# Interface mutations in a minibinder against the putative regulatory protein ENV51_05230

Target sequence: MSSNNQLINVGFGNIVFASRIVAIAIPNSAPMKRFKEDARESGKLIDVTHGRRTRSIIITDSGHIILSAVQPETISQRIGLEASSL

Starting binder, 73 residues: SREEVIRELKRLIDLIDRGEATRSDYAFYFILFVENGFSSEAIRALLRAFREQTPEALRELRRRVQEELDALQ

Backbone model:
């Protein structure tokens, strides 16, 4: 799937341009949880989980973090991103 | 491990020098930078390089990567 101007559903009808996604991660390590909290403190955290469990942290090229209840593999498949060492 | 991180940073410098870093490389190195506590400046340089793909952005990323590598060695 092309990643150029494609819009990707990241949960509950929320969409993001695939080309702006740098990485998709799981918030399961202390450094990654700290990065998430730093984003929250600087106003760069976008929570679209609607209160459900966060399954993915989506990092954009502006340094924003989107919290999504969609599994990281599902988002990766939607943008065609090749699996990397996550 | 510290040795693996050093090896990966040298690989990134080589990818930058050859203009061959892929989208998957940026995802991998983003996670590596965060997991190993690299500076905010290094992370921002990585994001800028991903976004802009200009020689200037890549040179800044390379400089920040070299600084992190020097700190580990």
């Amino acid at each position: 799937m092309s990643s150029n101007n494609q819009l990707i559903n990241v949960g509950f009808g929320n969409i993001v341009f695939a080309s702006r996604i740098v990485a998709i991660a799981i918030p399961n390590s202390a450094p990654m949880k700290r990065f998430k909290e730093d984003a929250r403190e600087s106003g760069k955290l976008i929570d679209v989980t609607h209160g459900r469990r966060t399954r993915s942290i989506i990092i954009t090229d502006s340094g924003h973090i989107i919290l999504s209840a969609v599994q990281p593999e599902t988002i990766s498949q939607r943008i065609g991103l090749e699996a990397s060492s996550l | 491990s510290r040795e693996e991180v050093i090896r990966e940073l040298k690989r990134l410098i080589d990818l930058i020098d050859r203009g061959e870093a892929t989208r998957s490389d940026y995802a991998f190195y983003f996670i590596l930078f965060v997991e190993n506590g690299f500076s905010s400046e290094a992370i921002r340089a990585l994001l800028r390089a991903f976004r802009e793909q200009t020689p200037e952005a890549l040179r800044e990323l390379r400089r920040r990567v070299q600084e992190e590598l020097d700190a580990l060695q």

The site on this bacterial protein centres on a hydrophobic strand surface (Val22, Ala23, Ile59), flanked by a loop bearing Asp61 and a helix bearing Pro31, Met32, Arg34 and Phe35. The binder covers it with helices 2 and 3.

All structures and effects here are computed by comparing predicted interfaces, and none is measured. Each step mutates the working design, the best binder up to that point.

## R23P+L47A

Binder Arg23, on helix 2, hydrogen-bonds to the target backbone at Ala18 and Ile21 and touches Leu81. Binder Leu47, on helix 3, rests on target Val22. The variant's predicted grip loosens sharply, and no reliable complex emerges. Proline cannot replace arginine's hydrogen bonds and alanine offers less packing surface, so either could be responsible.

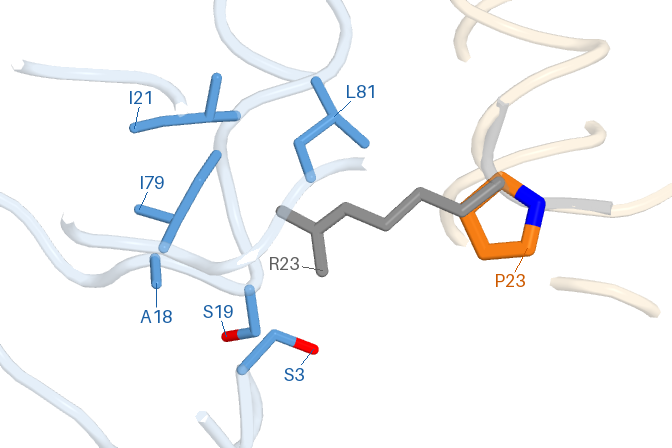
R23P overlaid on the earlier pose near target Ala18, Ile21 and Leu81, with the old side chain gray, the new one orange and target residues blue. Here and below, any dashes link polar atoms that lie close in one sampled model; a bond that most other predictions lack is treated as absent in the text.

## S24D+F50M

Binder Ser24 grazes target Leu81 and Glu82, while Phe50, on helix 3, lies against target Ile21, Val22 and Asp61. Modeling suggests that the binder loses much of its affinity. Its placement becomes uncertain, perhaps because aspartate repels Glu82 or because methionine lacks the ring's flat surface.

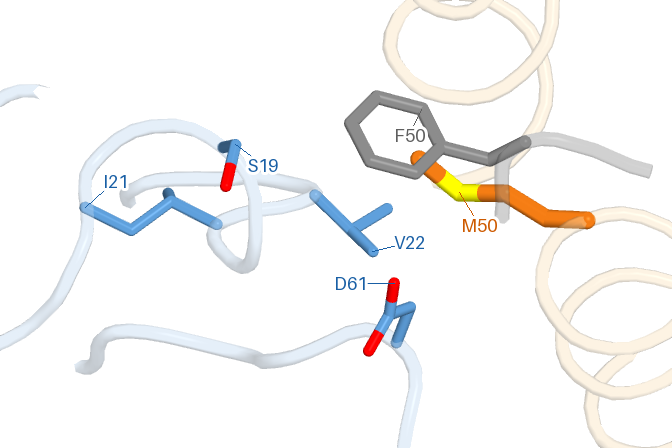
F50M beside target Ile21, Val22 and Asp61.

## S24I+F28L

On binder helix 2, Ser24 skims target Leu81 and Glu82, and Phe28 meets target Ser85. The binder bearing both mutations is predicted to stick far worse than the working design. No dependable pose remains to explain why, though both may disturb packing against the target's C-terminal stretch.

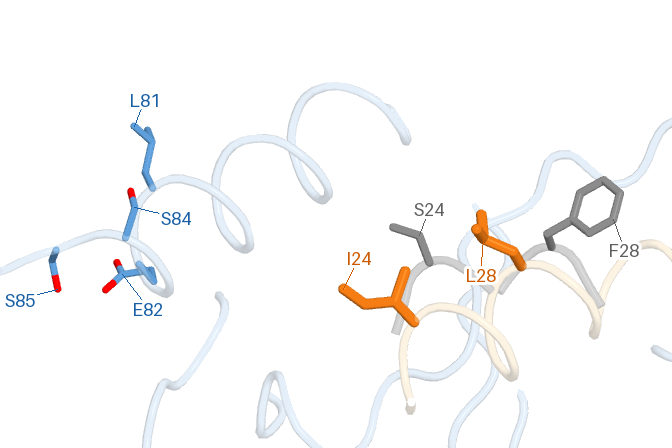
S24I+F28L near target Leu81, Glu82 and Ser85.

## G37E

Gly37, in the binder loop after helix 2, has no lasting target contact. In the G37E variant, the modelled hold is stronger. Glutamate lies against target Pro31 and forms a salt bridge with Arg34, apparently extending the interface through both packing and charge. G37E joins the working design.

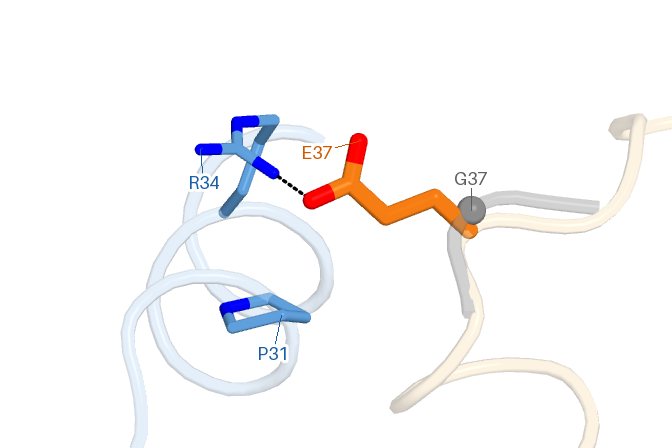
G37E beside target Pro31 and Arg34.

## E37D

Binder Glu37, which touches target Pro31 and pairs with Arg34, is shortened by one methylene. Introducing E37D lowers the predicted affinity. The salt bridge survives but the Pro31 contact goes, suggesting that reach matters as well as charge.

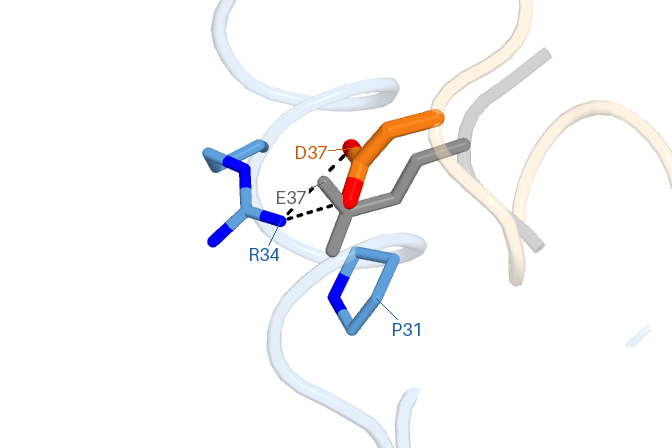
E37D beside target Pro31 and Arg34.

## S24R+S40K

In the working design, neither Ser24 nor Ser40, on helix 3, steadily contacts the target. The prediction is that this pair strengthens binding. Arg24 reaches target Leu86, and Lys40 brushes target Asp38. Added packing and charge attraction may both help, but their shares cannot be separated. Both mutations are carried forward.

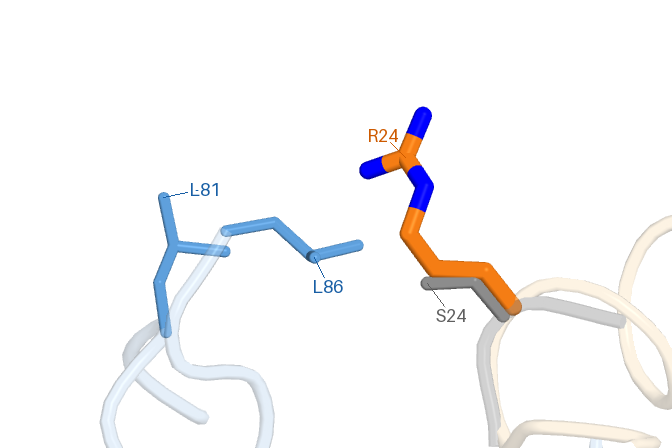
S24R near target Leu81 and Leu86.

## V34I+F50K

Binder Val34, on helix 2, sits against target Met32 and Phe35, and binder Phe50 against target Ile21, Val22 and Asp61. The computed grip loosens greatly. This is despite Ile34 adding target Pro31, and Lys50 gaining a salt bridge to target Asp61 and a hydrogen bond to the Ser19 backbone.

Elsewhere, binder Arg23 loses its bond to target Ile21, and binder Ile43 leaves target Phe35. The new polar contacts probably fail to repay these losses and the cost of placing a charge against Val22.

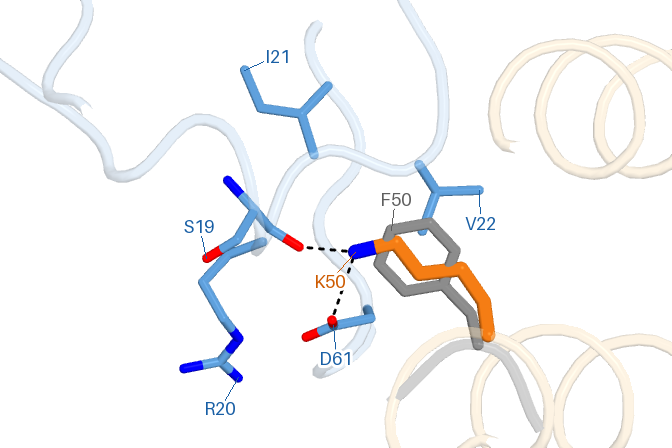
F50K among target Ser19, Val22 and Asp61.

## V34I+F38M

Binder Val34 touches target Met32 and Phe35, whereas the binder's loop residue Phe38 has no stable partner on the target. Modeling suggests a loss of affinity. Ile34 keeps valine's partners and Met38 finds none. Binder Ile31 gains target Ala23, but binder Ile43 loses Phe35. Replacing Phe38 might alter the binder's internal packing, although neither mutation is tested alone.

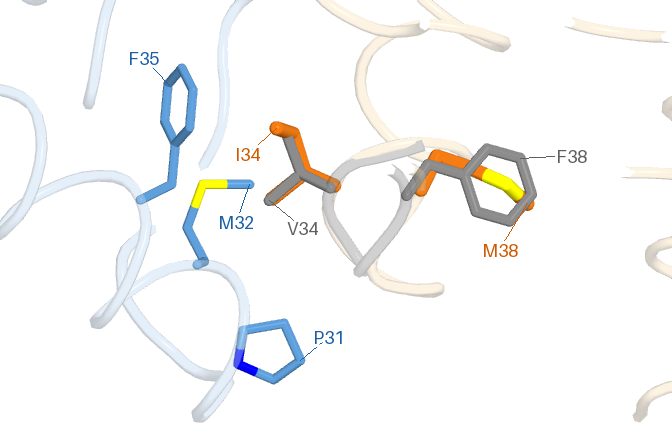
V34I+F38M with target Pro31, Met32 and Phe35.

## E37T

Threonine replaces binder Glu37, the partner of target Pro31 and Arg34. This binder is expected to stick worse than the working design. Thr37 retains the packing but cannot form the salt bridge. Together with E37D, this implies that glutamate is favored because it supplies both.

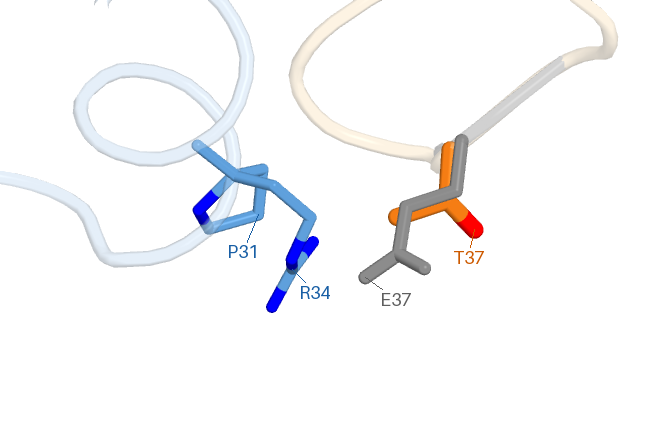
E37T beside target Pro31 and Arg34.

## E37S+F50Y

Binder Glu37 engages target Pro31 and Arg34, and binder Phe50 covers target Ile21, Val22 and Asp61. In this variant, the predicted hold is weaker. Tyr50 keeps the ring's contacts, adds target Met1 and hydrogen-bonds to the backbone of Ser19 and Ile21, but Ser37 scarcely reaches its partners. The lost salt bridge may outweigh these gains, or tyrosine may carry a cost of its own.

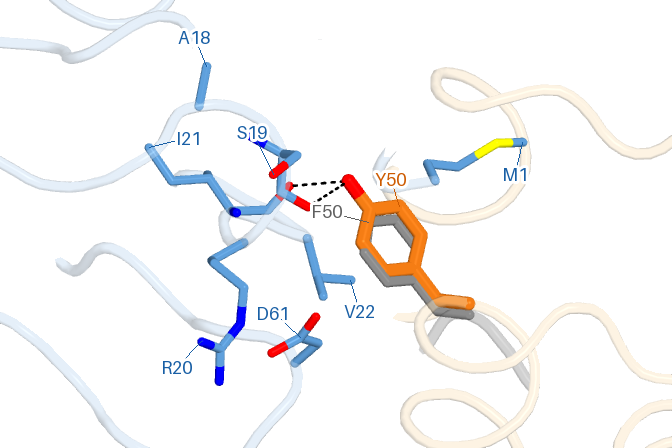
F50Y among target Met1, Ser19, Ile21, Val22 and Asp61.

## V34I+L58V

Binder Val34 contacts target Met32 and Phe35, while Leu58, on helix 4, makes no persistent target contact. Introducing both mutations lowers the computed affinity markedly. Neither position changes partners, yet binder Arg23 trades its backbone bonds at target Ala18 and Ile21 for Ser19, and binder Ala27 slips from target Ala23 to Val22. Valine, a poorer helix former than leucine, may shift the interface indirectly.

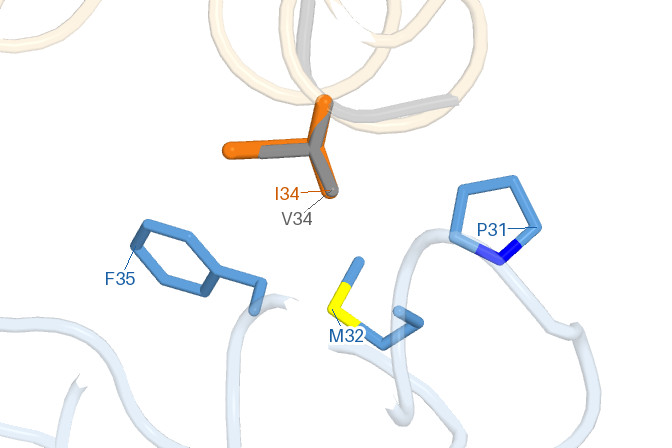
V34I beside target Pro31, Met32 and Phe35.

## R23I+F30W

Binder Arg23 now hydrogen-bonds to target Asn4 as well as the Ala18 and Ile21 backbone. Phe30, on helix 2, nestles among target Ala23, Phe35 and Ile59. The expectation is that this pair greatly weakens binding. No credible pose is found. Isoleucine cannot supply those hydrogen bonds, and tryptophan may overcrowd the hydrophobic patch.

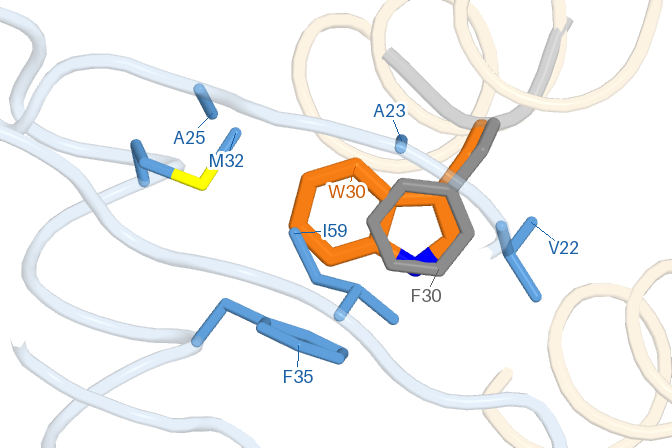
F30W overlaid on the earlier pose near target Ala23, Phe35 and Ile59.

## E37P+F50Y

Proline replaces binder Glu37 opposite target Pro31 and Arg34, and tyrosine replaces binder Phe50 over target Ile21, Val22 and Asp61. The modelled grip loosens severely, leaving the complex unresolved. Since Tyr50 allows a defined pose alongside Ser37, proline probably causes the further decline, perhaps by constraining the loop.

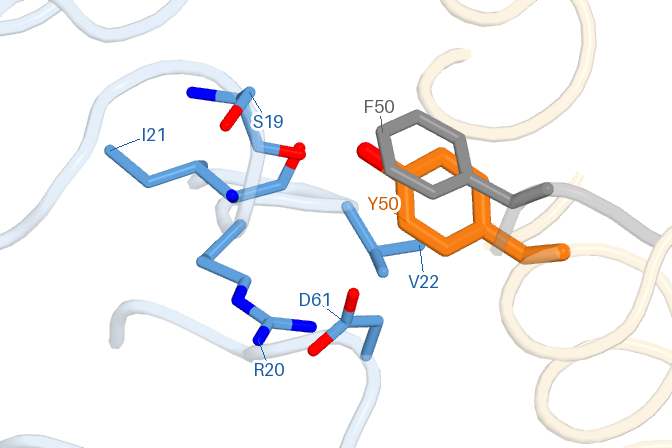
F50Y near target Ser19, Ile21, Val22 and Asp61.

## F30Q+E37Q

Binder Phe30 contacts target Ala23, Phe35 and Ile59, and binder Glu37 contacts target Pro31 and Arg34. With glutamine at both positions, modeling suggests a large loss of affinity. The binder has no trustworthy placement, plausibly because one amide faces a hydrophobic surface and the other lacks the charge to pair with Arg34.

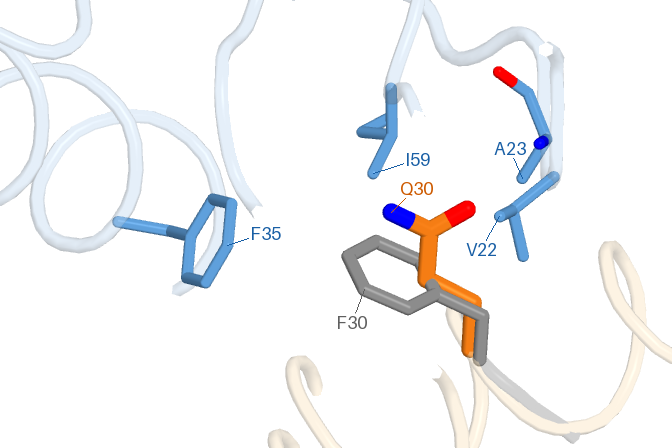
F30Q near target Ala23, Phe35 and Ile59.

## V34W

Binder Val34, lying against target Met32 and Phe35, becomes tryptophan. The resulting binder is predicted to stick far worse than the working design. This mutation alone leaves no convincing pose, which suggests that there is too little room for an indole ring.

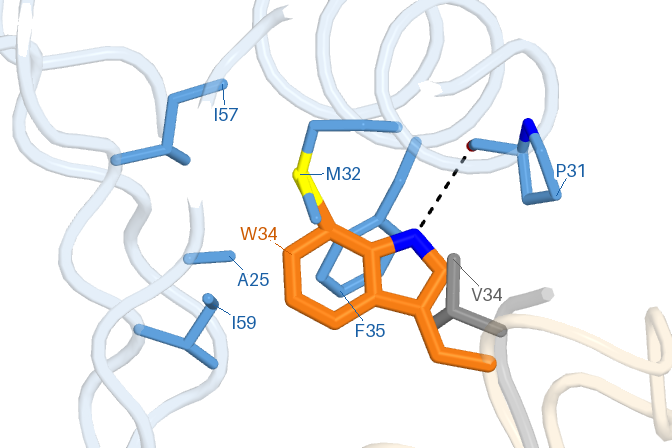
V34W among target Pro31, Met32, Phe35 and Ile59.

## F30A+V34I

These binder positions lie one helical turn apart, with Phe30 on target Ala23, Phe35 and Ile59, and Val34 on target Met32 and Phe35. In the variant, the predicted hold is stronger. Ala30 only skims target Val22 and Ala23, while Ile34 keeps valine's partners and takes over Ile59. Binder Ile31 gains target Ala23, and binder Phe50 loses target Ile21.

Every earlier V34I variant retains Phe30 and fares worse, so removing the ring may give isoleucine room to settle. Those variants carry other mutations too, however, and the credit belongs to the pair. Both are carried forward.

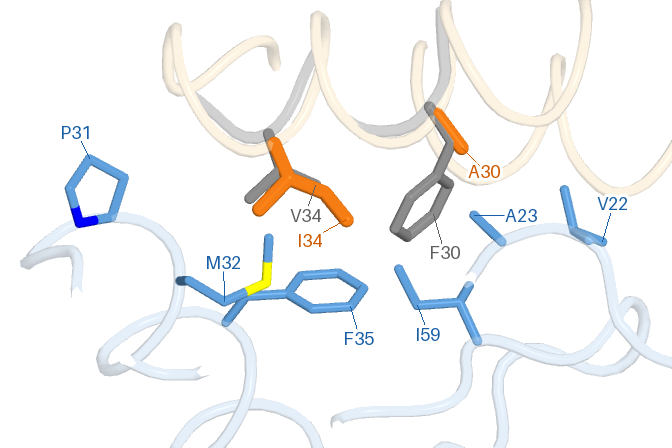
F30A+V34I near target Ala23, Met32, Phe35 and Ile59.

## E37D+F50W

Binder Glu37 meets target Pro31 and Arg34, and binder Phe50 now rests on target Val22 and Asp61. Introducing this pair lowers the predicted affinity steeply. Both positions keep their partners, and binder Glu35 and Lys40 gain packing on target Met32 and Asp38, respectively, so the contacts do not explain the result. E37D is unfavorable alone in an earlier step, and tryptophan's bulk may add strain.

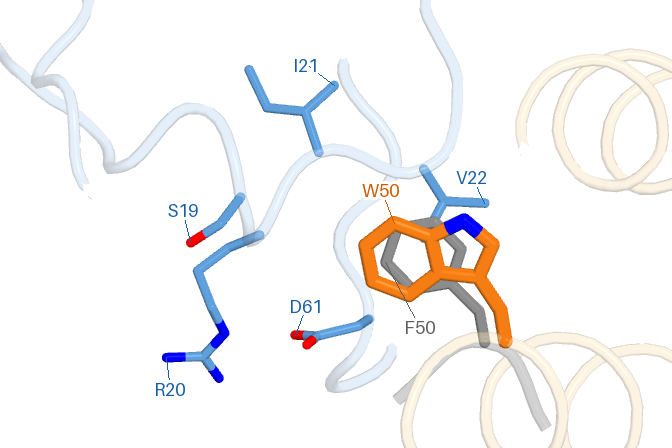
F50W beside target Val22 and Asp61.

## G37E+S24R+S40K+F30A+V34I

The best design overall combines these mutations. Its interface is modelled with confidence, and it is predicted to bind far better than the starting binder.

Final sequence: SREEVIRELKRLIDLIDRGEATRRDYAFYAILFIENEFSKEAIRALLRAFREQTPEALRELRRRVQEELDALQ

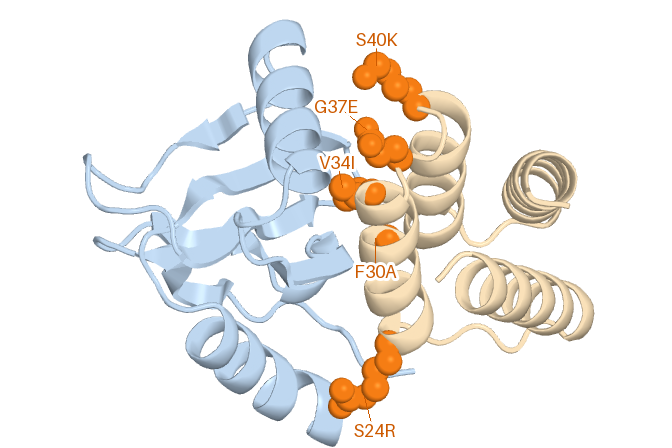
The final complex, with the target pale blue, the binder pale orange and side chains that differ from the start as orange spheres.

The predictions favor a hydrophobic centre of moderate bulk. Binder Ala27 and Ile31 cover target Ala23, while Ile34, paired with a small Ala30, spans target Met32, Phe35 and Ile59. From helix 3, Ile43 meets target Phe35, and Leu47 and Phe50 cover target Val22 and Asp61.

Around this centre, they favor long polar side chains. Binder Arg23 bonds to the target backbone at Ala18 and Ile21, Arg51 to that of Asp61, and Glu35 to target Ser29. Binder position 37 does best with glutamate, which has both the length for target Pro31 and the charge for Arg34. Binder Arg24 and Lys40 are favored together, though neither keeps a steady contact in the final model.

The predictions argue against tryptophan at binder position 34 and shorter or uncharged residues at 37. Every variant that replaces Arg23 or Phe50, introduces proline, or puts tryptophan or glutamine at 30 also fares worse, although each of those cautions rests on paired mutations.